The target is an SsgA family sporulation/cell division regulator from Pseudonocardiaceae, or possibly one domain of it.

Target sequence: MAAACVERVFTVSLFSAPGSEAVRCRGLVDVVLRYAAADPYAVALSFAVAPRVGWRVSRELLTNGLSGPVGIGDVKVFPGPARVRIELASPTGRAAIFVHRTDLEKAIAATERLVRPGSEYVRIDWDRELSSLGVA

Starting binder sequence: NRRRLFFGFNFRGVSEREFREIMKEPVQAFLAELEAFYLRRAAGAPDPEAAERRARELIRAELKPFLPEALKAWAYYGARPDD

All structures and binding outcomes described here are computational predictions, and none comes from an experiment.

The first design carries Y77H and is predicted to bind more weakly than the starting binder. Tyr77, in the binder's second helix, rests on the target's loop residues Ile72 and Gly73 and forms a backbone hydrogen bond with its Asp74. With the smaller, more polar histidine, the complex cannot be modelled reliably, so the cause remains uncertain.

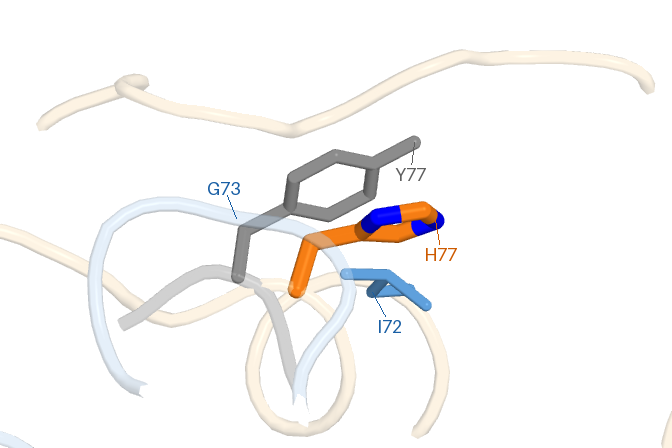
Y77H, overlaid on the earlier design's pose near target Ile72 and Gly73, with the old side chain gray, the new one orange and target residues blue. Each close-up shows one of several predicted models, with close polar atoms joined by dashes; the discussion ignores those that don't recur across predictions.

K24F+L71M also has a negative predicted effect. Originally, Lys24 in the binder's first helix lies against target Leu133, and Leu71 in the second lies against target Tyr41 and Trp126. The mutant has no dependable binding geometry, and the loss cannot be assigned to either mutation.

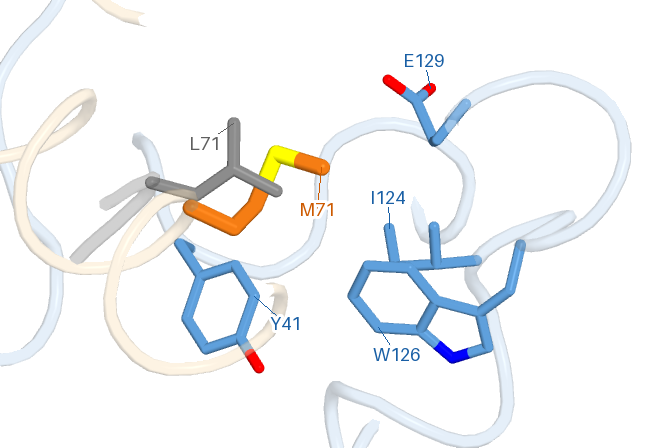
L71M with target Tyr41, Ile124, Trp126 and Glu129.

Y76A is predicted to impair binding. The binder's Tyr76 contacts Ser58, Glu60, Leu61 and Ile72 of the target and hydrogen-bonds to its Asn64. Alanine has neither the ring nor the hydroxyl, which plausibly explains the loss, although its own placement is unresolved.

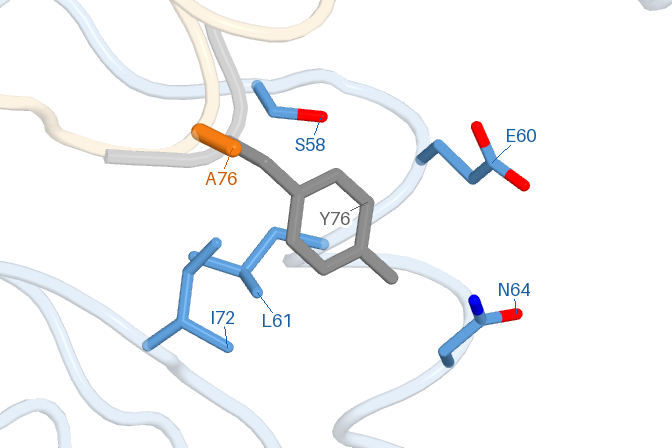
Y76A with target Ser58, Glu60, Leu61, Asn64 and Ile72.

Y76L+Y77R is predicted to be deleterious. Leucine keeps position 76 hydrophobic but offers no side-chain hydrogen bond, while arginine brings a charge to the site beside target Ile72. Either could be responsible, and no trustworthy model of the complex emerges. The starting binder remains the working design.

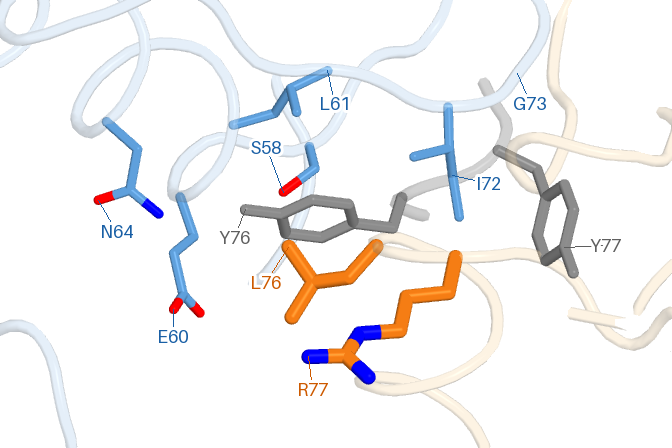
Y76L+Y77R with target Ser58, Glu60, Leu61, Asn64, Ile72 and Gly73.

With P68A, the binder is predicted to bind much more tightly. Both proline and alanine touch target Trp126 from the second helix. Elsewhere, binder Leu5 gains contact with target Ile72 and binder Lys64 with target Tyr121, while Leu63 and Leu67 lose the target's Leu130 and Tyr77 loses its Gly73. These exchanges hardly explain so large a gain. More probably, alanine restores the backbone NH that proline lacks and lets the helix settle. The mutation enters the working design.

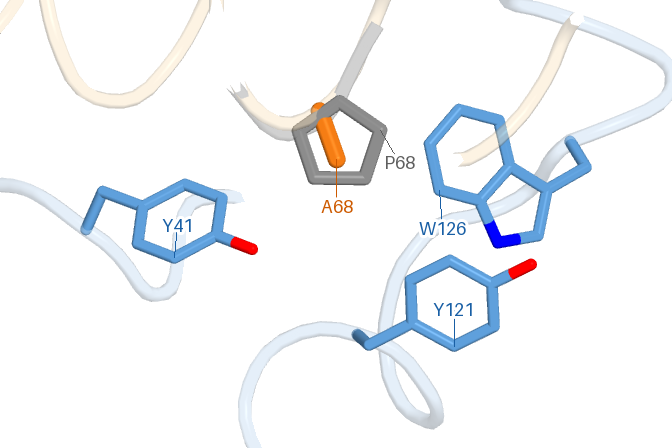
P68A with target Tyr41, Tyr121 and Trp126.

The predicted effect of P81L is positive. Pro81, in the binder's C-terminal loop, touches only Gly54 of a target strand. Leucine extends over Gly54, Trp55 and Arg56 and adds a backbone hydrogen bond to Gly54, while binder Arg80 reaches target Val53. A free NH and a larger hydrophobic side chain appear to fasten the tail along the strand, and P81L is carried forward.

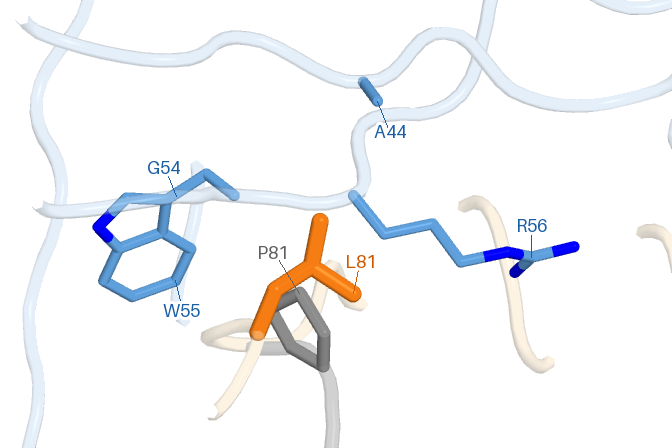
P81L with target Ala44, Gly54, Trp55 and Arg56.

K24F, on its own, is predicted to impair binding. Phenylalanine meets target Leu133 just as lysine does, and binder Leu67 and Ala75 gain contacts with target Glu129 and Tyr41, respectively. The contacts do not account for the decline, though losing a positive charge near an acidic target helix may contribute.

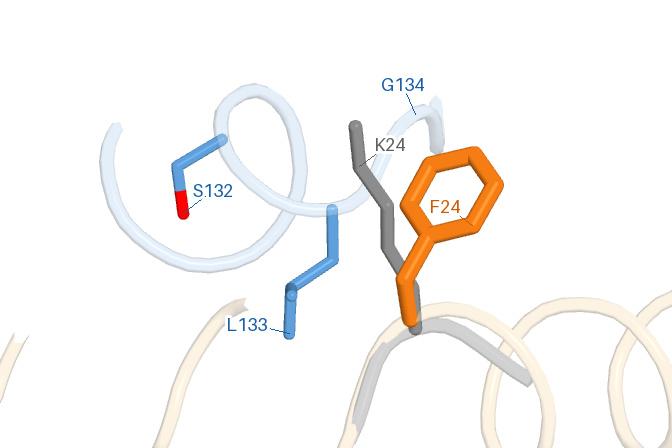
K24F with target Ser132, Leu133 and Gly134.

A68L+R80F is predicted to be strongly deleterious. Leu68 touches target Tyr41 and Tyr121 as well as Trp126, but binder Leu71 loses Tyr41 and binder Ala75 loses target Ser58. Phe80 keeps the target's Val53 and Trp55 and adds Ser90 and Pro91, giving up arginine's hydrogen bond to Thr92. Crowding at position 68 and the missing polar bond are both plausible causes.

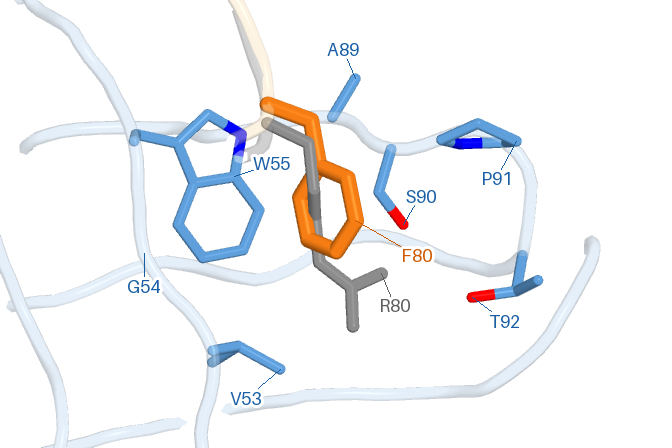
R80F with target Val53, Gly54, Trp55, Ala89, Ser90, Pro91 and Thr92.

The design bearing R60E+A75L is predicted to bind more weakly. Arg60, in the binder's second helix, forms a salt bridge with target Asp127 and a hydrogen bond to the backbone of Ala136. Glutamate makes neither and may be repelled by the aspartate. Leu75 preserves alanine's interactions with target Ser58 and adds Tyr41, Ala42 and Arg56, and binder Glu16 also pairs with that arginine. The charge reversal is a likely cost, although it is not tested separately.

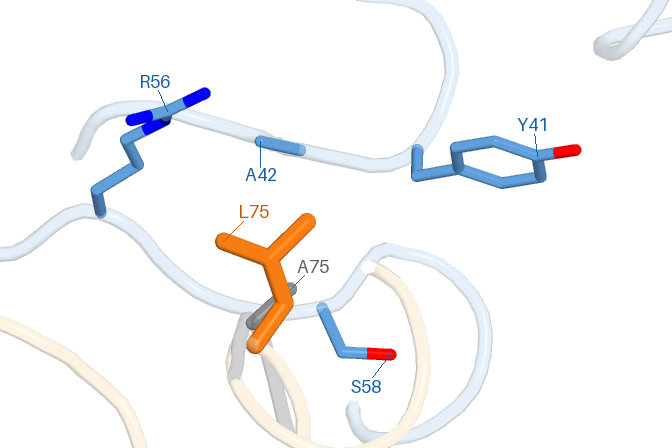
A75L with target Tyr41, Ala42, Arg56 and Ser58.

D83N is predicted to be neutral. The binder's last residue makes no persistent contact as either aspartate or asparagine, so its side-chain charge seems to matter little. The working design keeps Asp83.

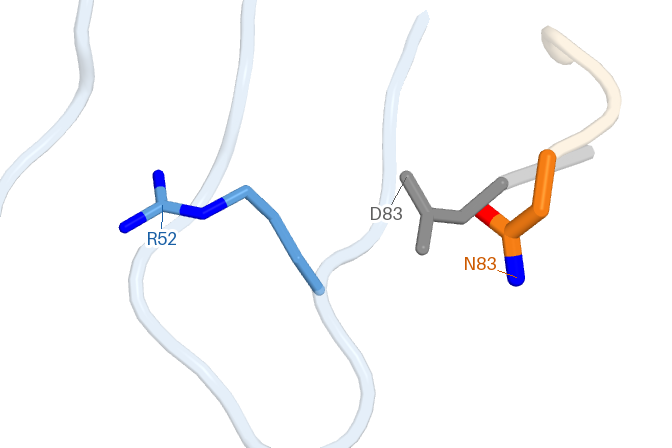
D83N with target Arg52.

Y77H, now in the presence of Ala68 and Leu81, leaves predicted binding essentially unchanged. Histidine retains the contacts with target Ile72, Gly73 and Asp74 and adds a backbone hydrogen bond to Val75, while binder Arg80 loses target Val53. The earlier penalty thus depends on context, perhaps because the working design is now better anchored. Tyr77 stays.

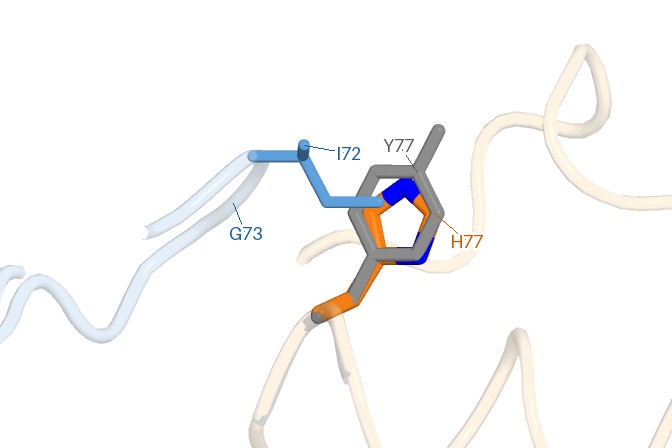
Y77H with target Ile72 and Gly73.

For K72V+R80Y, the predicted effect is strongly negative. Val72 touches target Tyr41 as lysine does, but its branched side chain is less suited to a helix. Tyr80 lies against target Val53, Trp55 and Ser90 without the hydrogen bond to Thr92. Both aromatic replacements of Arg80 therefore lose this bond and accompany large declines, though each comes with a second mutation.

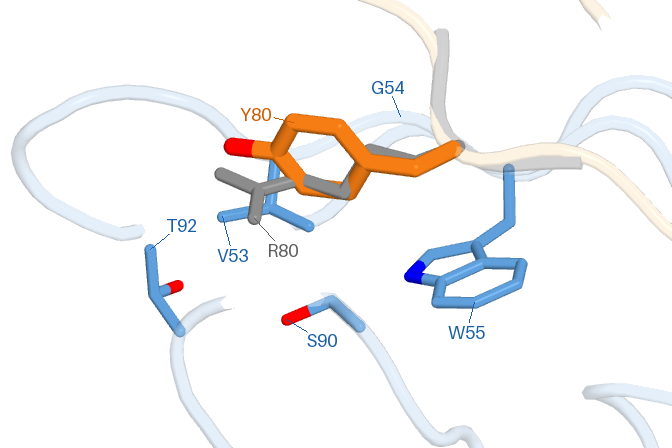
R80Y with target Val53, Gly54, Trp55, Ser90 and Thr92.

R20E makes no appreciable difference to predicted binding. Arg20, in the binder's first helix, forms a salt bridge with target Glu129, whereas glutamate only grazes Ser132 and Leu133. Binder Ala75 meanwhile gains target Tyr41. The bridge appears dispensable, possibly because water competes for it, but the mutation is not adopted.

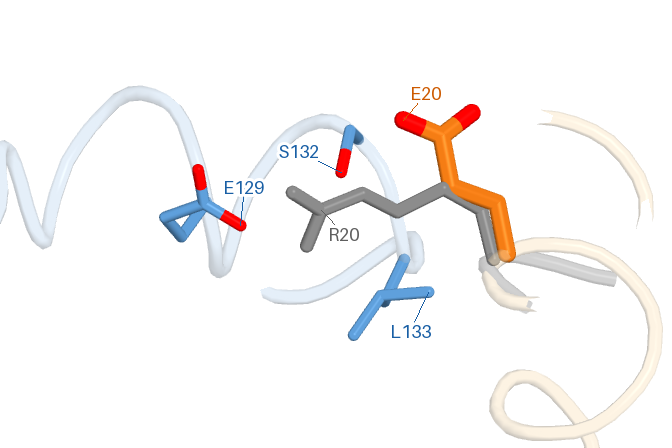
R20E with target Glu129, Ser132 and Leu133.

L5V+L71M is predicted to improve binding. In this comparison, neither leucine nor valine at position 5, in the binder's N-terminal loop, holds a stable contact. Leu71 here touches only target Tyr41, while the longer, flexible methionine spans Tyr41, Trp126 and Glu129. Better filling of this partly aromatic site is a reasonable explanation, but a contribution from Val5 cannot be excluded. Both mutations join the working design.

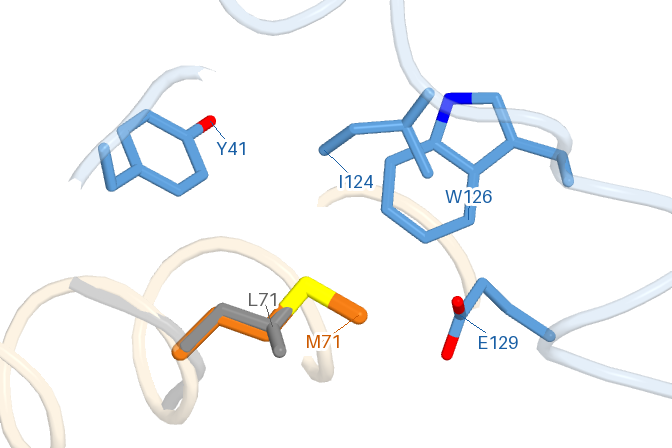
L71M with target Tyr41, Ile124, Trp126 and Glu129.

K24Y+M71Q is predicted to bind far more weakly. Tyr24 keeps target Leu133, and both new residues hydrogen-bond to target Glu129, but Gln71 abandons methionine's packing against Tyr41 and Trp126. Among other shifts, the salt bridge from binder Arg4 to target Glu60 disappears. The new polar bonds seem a poor exchange for hydrophobic contact, although the ring at position 24 may also cost something, as phenylalanine does.

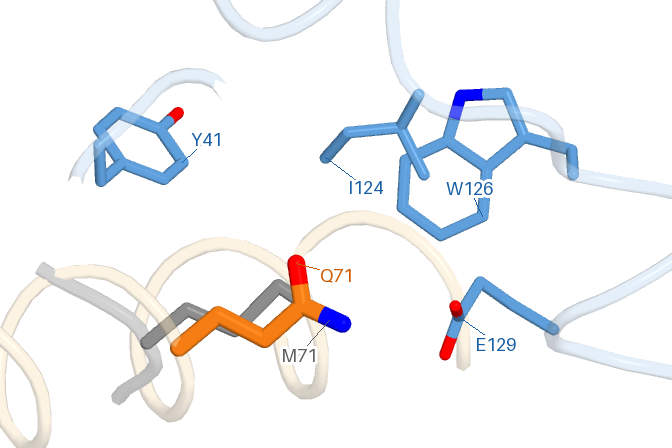
M71Q with target Tyr41, Ile124, Trp126 and Glu129.

R4E has a negative predicted effect. Arg4, in the binder's N-terminal loop, pairs with target Glu60, whereas glutamate finds no lasting partner, and binder Arg80 also loses target Val53. Replacing an attraction with like charges probably accounts for the decline, and Arg4 is retained.

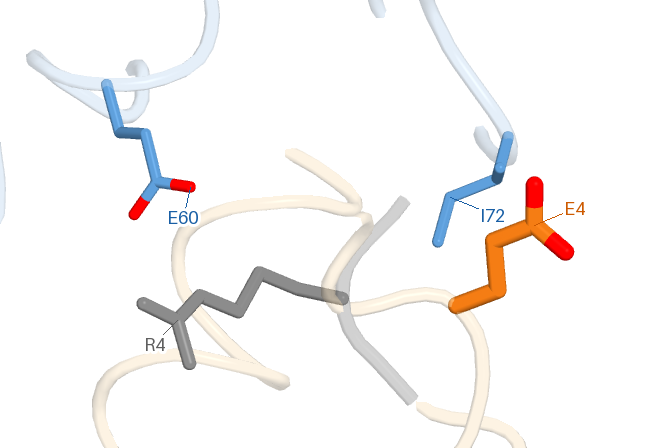
R4E with target Glu60 and Ile72.

The best design overall carries L5V+P68A+L71M+P81L. It is predicted to bind much more tightly than the starting binder, and its interface is modelled with confidence.

Final binder sequence: NRRRVFFGFNFRGVSEREFREIMKEPVQAFLAELEAFYLRRAAGAPDPEAAERRARELIRAELKPFLAEAMKAWAYYGARLDD

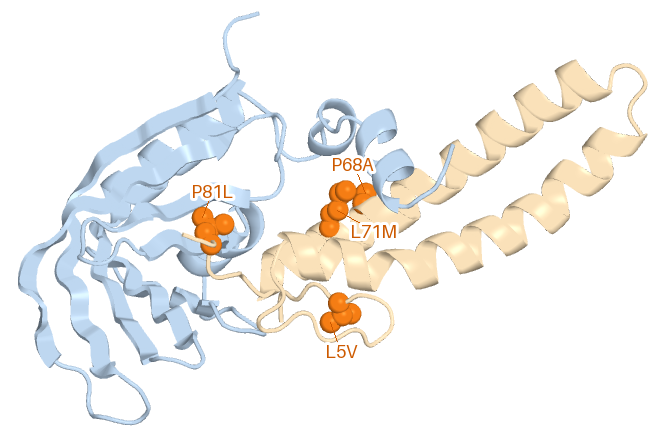
The final complex, with the target pale blue, the binder pale orange and side chains that differ from the start as orange spheres.

The predictions favor a binder whose second helix covers the target's Tyr41, Trp126 and Leu133, using Leu67, a small helix-forming residue at 68 and a flexible hydrophobic one such as methionine at 71. Position 76 is best left as tyrosine, packing against target Leu61 and Ile72 and bonding to Asn64, while 77 accepts tyrosine or, in an improved background, histidine. Binder residues 75, 79 and 81 form backbone hydrogen bonds along the target strand from Gly54 to Ser58, with leucine at 81 adding hydrophobic cover. Arginine is favored at 4, opposite target Glu60, and less certainly at 60 and 80, whereas the charges at 20 and 83 matter little.

The predictions disfavor proline at 68 and 81, alanine at 76, an aromatic ring at 24 and glutamate at 4. Evidence from paired mutations also cautions against bulk at 68, a polar residue at 71, an acidic one at 60 and an aromatic one at 80, even where these add contacts.